# Tuning a nanobody against the ribosomal silencing factor RsfS

The nanobody covered a patch of Clostridial RsfS made of exposed β-strands, their adjoining loops and a neighboring helical stretch, with aromatic and acidic side chains close together. Nothing here was measured in a lab: all structures and binding effects were computed.

Target sequence: MNAQETARYICEALLERKGKEIDVLHVEHLTSLTEYFVICTATSTTQVKALADSVEYHLKYDHDITPHHIEGFESSTWILLDYGSVLVHVFVPEARKFYNLENLWKDGTPISLKELGVQDEEVQ

Starting nanobody: QVQLQESGGGLVQPGGSLRLSCAASGSSFSRISFGWYRQDPGKGRELVALINKDGSTRYAGSVKGRFTISRDNAKNTVYLEMSSLKPEDTAVYYCNAVDIERLARPRFFWGQGTQVTVSS

Computed backbone of the complex, before any changes:
Amino acid sequence: MNAQETARYICEALLERKGKEIDVLHVEHLTSLTEYFVICTATSTTQVKALADSVEYHLKYDHDITPHHIEGFESSTWILLDYGSVLVHVFVPEARKFYNLENLWKDGTPISLKELGVQDEEVQ
Amino acid sequence: QVQLQESGGGLVQPGGSLRLSCAASGSSFSRISFGWYRQDPGKGRELVALINKDGSTRYAGSVKGRFTISRDNAKNTVYLEMSSLKPEDTAVYYCNAVDIERLARPRFFWGQGTQVTVSS
């Protein structure tokens, strides 16, 4: 399973639970630690948990992919799912703005959901 | 690694004030973002206030105007000044640290918590 396919499956799971502002960054040219960031906004801490659970569930049961590490469930204002070659960040809006993760990694290459192979019906 | 120790909790009457302290050790204090969260039994930890390395802050709506978060980089300490306390503010308060220099794989660090009780 390659990193781009993993990122696609993650984005599909996020869209199924109505994740918003999904941004994908290719970062392999910047660091050897990972290949893609997937960043998503939820409307509440309850939705942050639901989005993270959806990603974990679908990757495990549909694709036999499990995360190396999950962090942040205590508050669920920001949850990280670490799949090694893909890092998934799910934020409430206030945390996304406050930590400004995109600006820290602004030299990453944006990848559109269509470019990842996410179906047109799910991309709006 | 970051180690956090909260202090300053206690019993206070409604309308009273408390100052919570969070002493941090381990990693470089000046590069780390901190926060205060609070928790009722059986629930997740609710955001109270955040402070970034540049000193910028964010507050939950329920505490805005009553609570102030601050940091003293020389003392490696984060504070929460609480005023006009209400019974609804009763909770265990936790200090949280996020190491921004590791945003590829951020780690969340938590203190042990300190009890705040607002009761007549």

Numbering runs sequentially along each chain, with no antibody scheme. Each trial was built on and compared with the reference, meaning the best design up to that point.

## Trial 1: F108→Y

With F108→Y applied, predicted binding dropped sharply. The binder's F108, in CDR3, had rested against target E71, G72 and W78, with a backbone hydrogen bond to E71. Tyrosine hydrogen-bonded to the W78 backbone but lost both the packing with W78 and the bond to E71. Accommodating the hydroxyl may have pulled the ring out of a snug position.

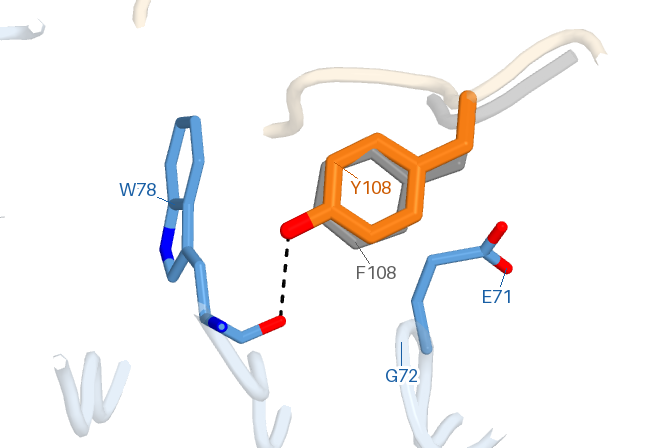
F108→Y beside target E71, G72 and W78, with the old side chain gray, the new one orange and target residues blue. These views use one predicted model apiece and draw its polar contacts as dashes; the text goes by what most predictions agree on, which may be fewer bonds.

## Trial 2: L50→R + P106→S

With L50→R + P106→S, the computed affinity fell steeply. L50 in CDR2 had touched target F98, while P106 in CDR3 had lain against target W78 and H89. The variant could not be placed reliably, so its contacts were unknown. A charge beside F98 or a floppier CDR3 could each have been responsible.

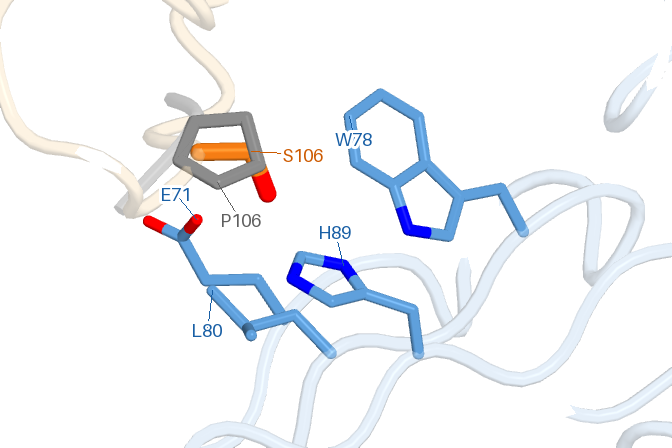
P106→S near target E71, W78, L80 and H89.

## Trial 3: P106→Y + F108→I

When P106→Y + F108→I was introduced, the predicted verdict was severe impairment. Both original CDR3 residues had leaned on target W78, and no trustworthy pose emerged without them. A bulky ring in place of proline and a branched chain in place of a flat ring plausibly spoiled that fit, though their shares could not be separated.

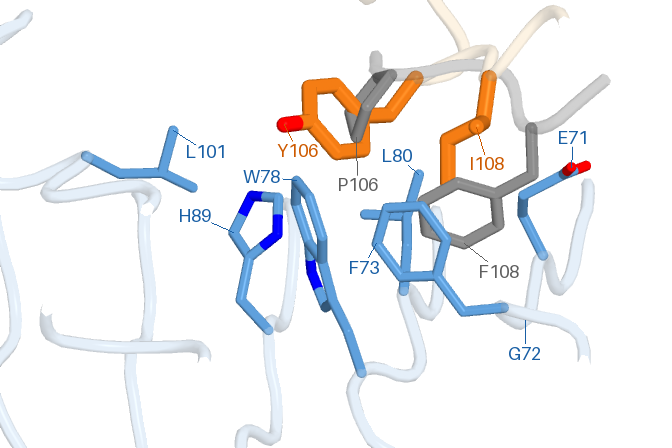
P106→Y + F108→I among target E71, G72, W78, L80 and H89.

## Trial 4: R105→I + F108→N

R105→I + F108→N was expected to weaken binding greatly. R105 in CDR3 had formed a salt bridge with target D82, hydrogen-bonded to the backbone of target L33 and G84, and lain along L87. Isoleucine, with no polar group, only touched target L33.

N108 kept the backbone bond to E71 and added one to G72, but left W78. The framework shifted too, with binder Y37 and R45 losing their hydrogen bonds to target T77 and E74.

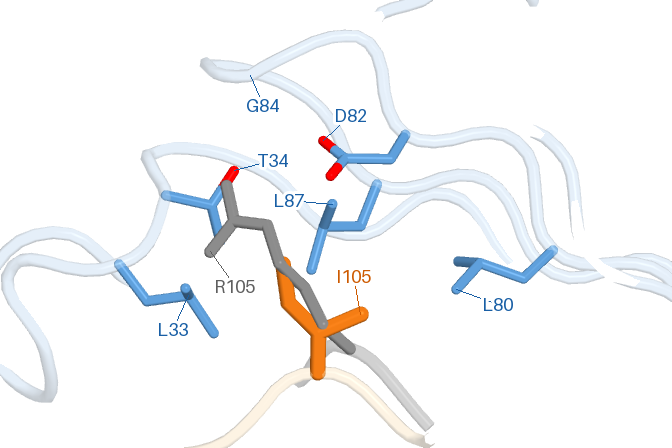
R105→I near target L33, D82, G84 and L87.

## Trial 5: R105→Q + R107→K

The complex bearing R105→Q + R107→K was predicted to be looser than the reference. Q105 still hydrogen-bonded to target D82 and touched L87, but lacked the salt bridge and the bonds to the target backbone. Nearby in CDR3, R107 had been salt-bridged to target E71, which lysine only grazed. Either loss of charge pairing could have mattered.

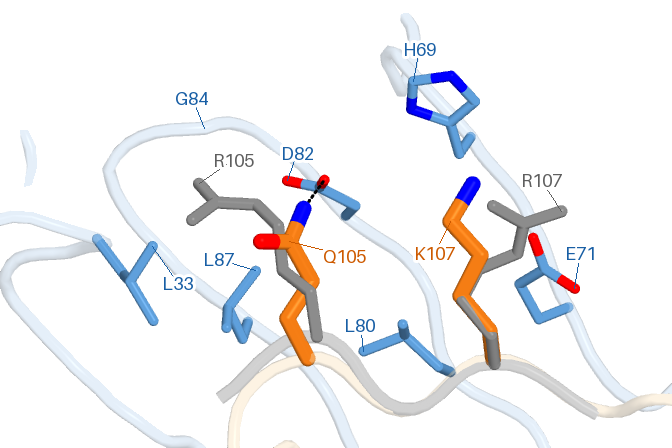
R105→Q + R107→K with target L33, E71, D82, G84 and L87.

## Trial 6: L50→I + R105→M

The computed effect of L50→I + R105→M was strongly detrimental, and the model found no dependable binding orientation. Methionine has much of arginine's reach but cannot pair with target D82 or donate side-chain hydrogen bonds. That seemed the likelier problem, although isoleucine's different branching beside target F98 could have contributed.

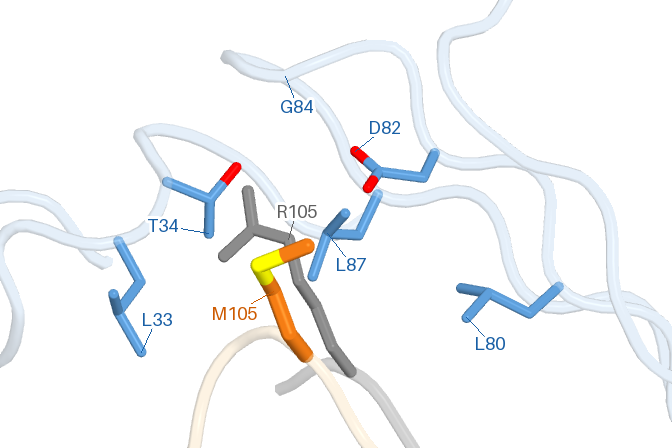
R105→M near target L33, D82, G84 and L87.

## Trial 7: N52→F + F108→Y

With N52→F + F108→Y applied, modelled binding was much reduced, and the pose was too uncertain to read. N52 in CDR2 had touched target F98 and hydrogen-bonded to its backbone, a bond that a phenylalanine side chain cannot make. Since F108→Y had been very damaging alone, this showed only that N52→F did not rescue it.

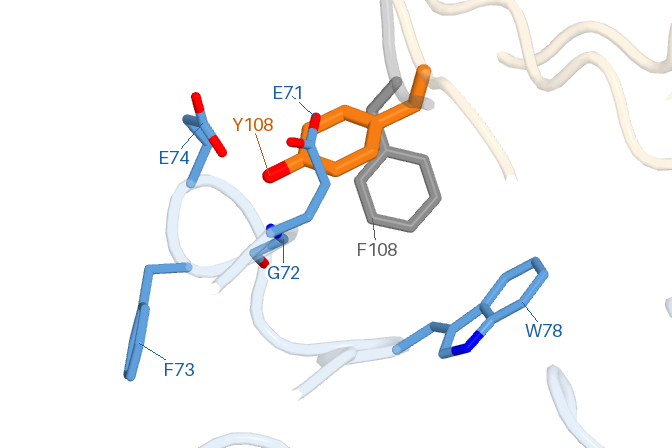
F108→Y near target E71, G72 and W78, with the variant laid onto the earlier design's pose.

## Trial 8: S33→Y + A104→G

With S33→Y + A104→G, the predicted affinity rose. The binder's S33, in CDR1, had hardly reached target Y99, whereas tyrosine settled against both F98 and Y99. In CDR3, A104 had skimmed target F37, L87, H89 and W105, and glycine only brushed target L33 and W105.

Added aromatic packing or extra loop freedom might explain the gain, which came despite binder Y37 and N52 losing their hydrogen bonds to T77 and F98. Both mutations entered the reference.

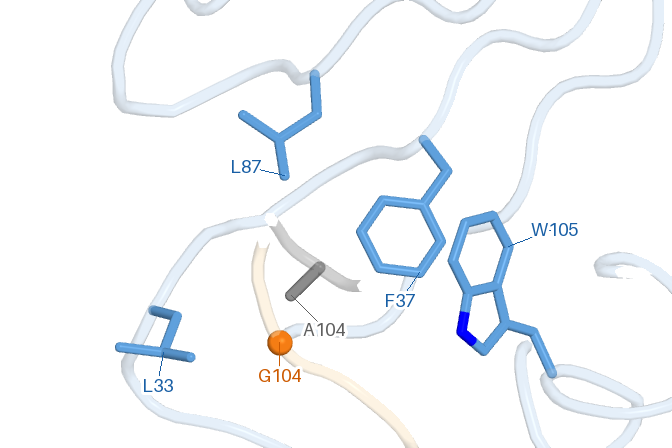
A104→G near target L33, F37, L87 and W105.

## Trial 9: L103→S

Once L103→S was introduced, the computed verdict was improvement. This CDR3 leucine had contacted target L30, T31 and W105, while serine sat against target L33. Binder R102 also reached that leucine, P106 traded target H89 for L80, and Y37 regained its bond to T77, though binder I100 left target L101. A smaller, polar residue apparently let the loop reseat itself. The mutation was carried forward.

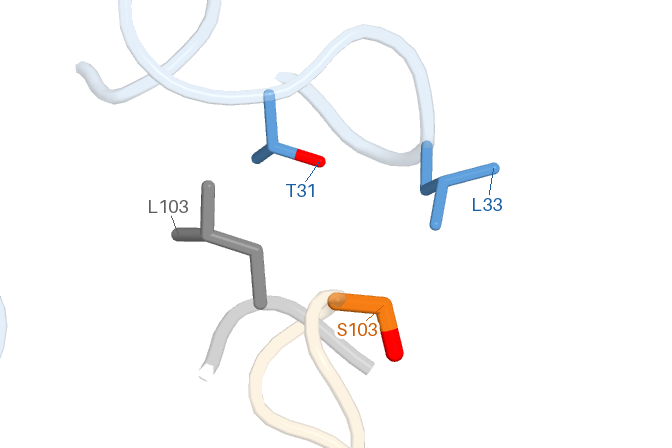
L103→S near target T31 and L33, with the old binder laid onto the new pose.

## Trial 10: S56→G + R58→Y

S56→G + R58→Y was expected to improve binding. In CDR2, R58 had touched target F98, and tyrosine spanned both F98 and E94. Position 56 remained at the fringe of F98 either way, while binder R45 and R102 lost packing with target E74 and L33. A broad ring lying on the helical patch was a plausible explanation, but glycine could also have eased the CDR2 turn. The pair joined the reference.

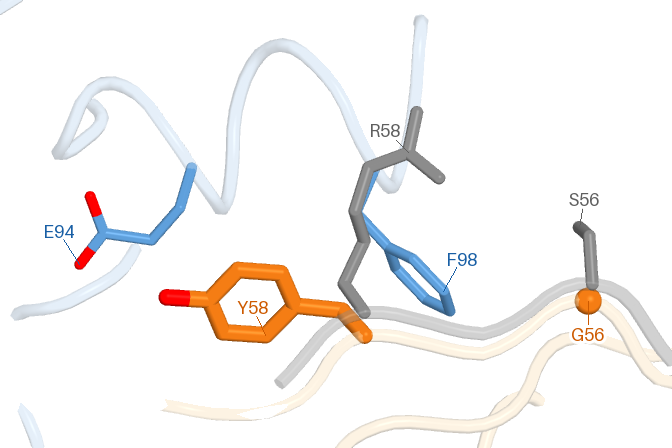
R58→Y + S56→G beside target E94 and F98.

## Trial 11: Y33→L + R105→K

The complex bearing Y33→L + R105→K was modelled as far looser than the reference. Leucine at binder position 33 held on to target Y99 but not F98. K105 preserved the D82 salt bridge, yet lost contact with L80 and the bonds to the backbone of target L33 and G84. This suggested that charge alone could not replace arginine's wide, hydrogen-bonding tip, though the leucine may have shared the blame.

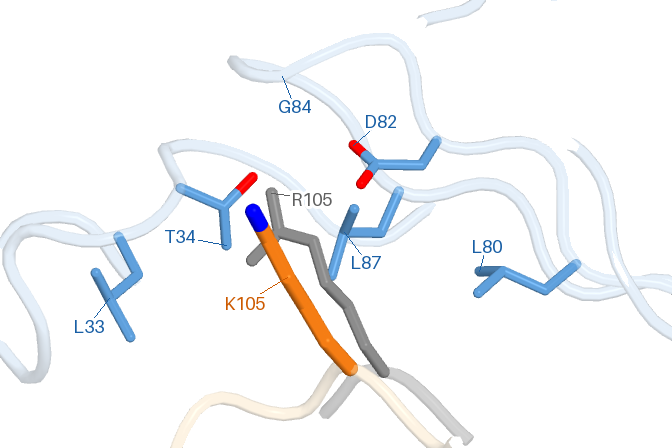
R105→K near target L33, L80, D82, G84 and L87.

## Trial 12: R31→S + D54→E

The predicted effect of R31→S + D54→E was about neutral. Neither position, in CDR1 and CDR2 respectively, touched the target consistently before or after, which probably explained the tolerance. The reference stayed as it was.

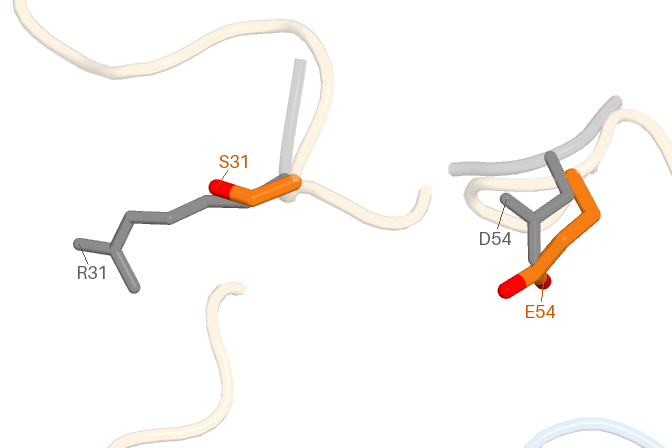
R31→S + D54→E, with no target residue close enough to draw.

## Trial 13: Y33→N + R102→E

With Y33→N + R102→E applied, computed binding was roughly maintained. Asparagine kept the contact with target Y99 and gave up F98, while position 102 in CDR3 stayed peripheral, near target W105, despite its reversed charge. Unless the mutations offset each other, a ring at binder position 33 was dispensable, which cast more suspicion on R105→K in trial 11. Neither mutation was kept.

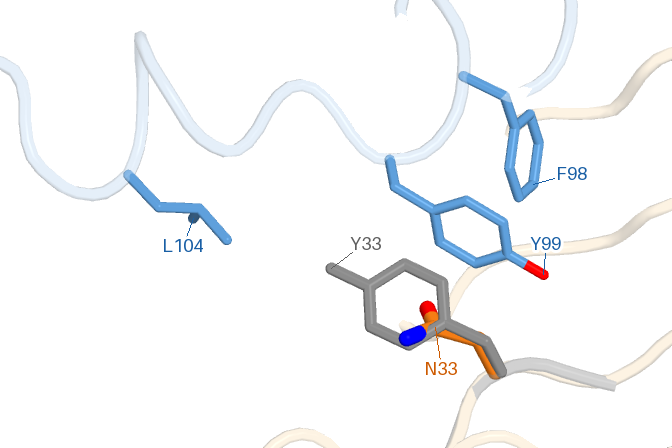
Y33→N near target F98, Y99 and L104.

## Trial 14: Y33→F

With Y33→F, the predicted affinity stayed about where it was. Phenylalanine met target F98 and Y99 as tyrosine had, and binder L50 picked up Y99. The hydroxyl seemed to add little, and the reference retained its tyrosine.

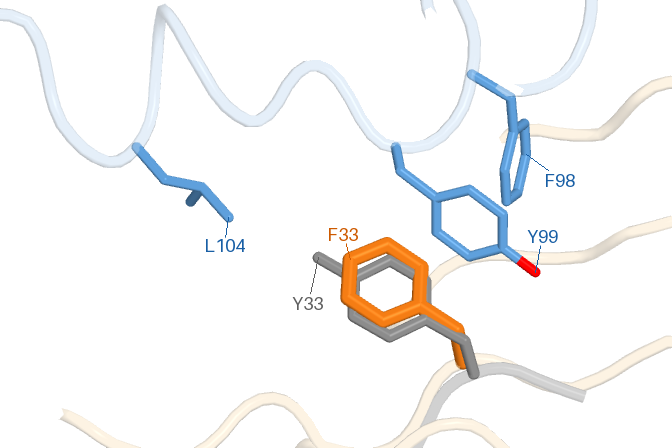
Y33→F near target F98, Y99 and L104.

## Trial 15: Y33→F + S103→A

When Y33→F + S103→A was introduced, the modelled verdict was impairment. Because Y33→F had been neutral alone, S103→A was the probable cause. Alanine still touched target L33, but binder R105 lost L80 and W110 lost S75, while R45 and P106 regained E74 and H89. Serine's hydroxyl may have helped shape the loop, though the contacts did not establish that.

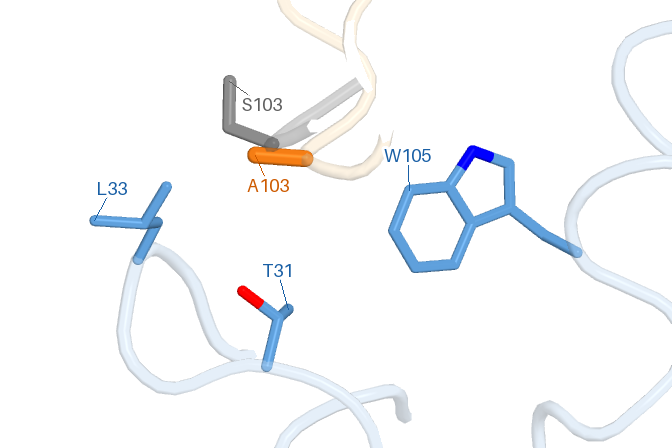
S103→A near target T31, L33 and W105.

## The resulting design

The best design came from trial 10 and carried S33→Y + S56→G + R58→Y + L103→S + A104→G. It was predicted to bind far better than the starting nanobody, with a confidently modelled interface.

Final nanobody: QVQLQESGGGLVQPGGSLRLSCAASGSSFSRIYFGWYRQDPGKGRELVALINKDGGTYYAGSVKGRFTISRDNAKNTVYLEMSSLKPEDTAVYYCNAVDIERSGRPRFFWGQGTQVTVSS

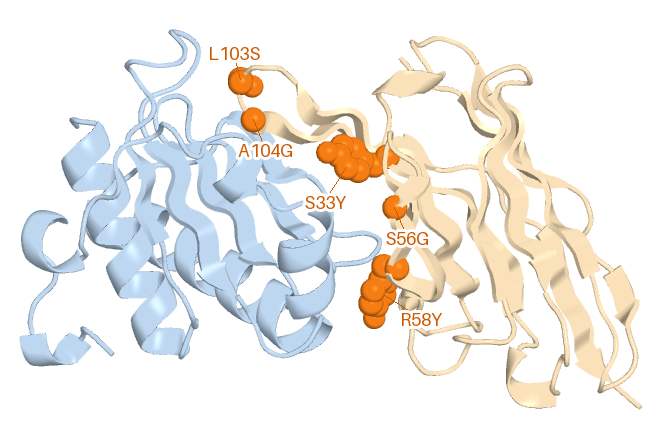
The final complex, with the target pale blue, the binder pale orange and side chains that differ from the start as orange spheres.

## What RsfS wants from a binder

The predictions favored a CDR3 anchored by R105, pairing with target D82 and bonding to the backbone of target L33 and G84. Around target W78, they favored the nonpolar binder residues V98, I100, P106 and F108. Every variant that replaced R105, P106 or F108 fared worse, although only F108→Y was tested alone.

On the helical side, target F98 and Y99 were well served by a broad cover of binder Y33, L50, N52 and Y58, with position 33 also accepting phenylalanine and, alongside R102→E, asparagine. Framework Y37, R45 and W110 held the target loop around S75.

Near target L33, the predictions favored serine at binder position 103 over leucine or alanine, next to a glycine at 104 whose own contribution was not isolated. The main things to avoid were bulk at 103, a hydroxyl on the ring at 108, and substitutes for R105, even positively charged ones.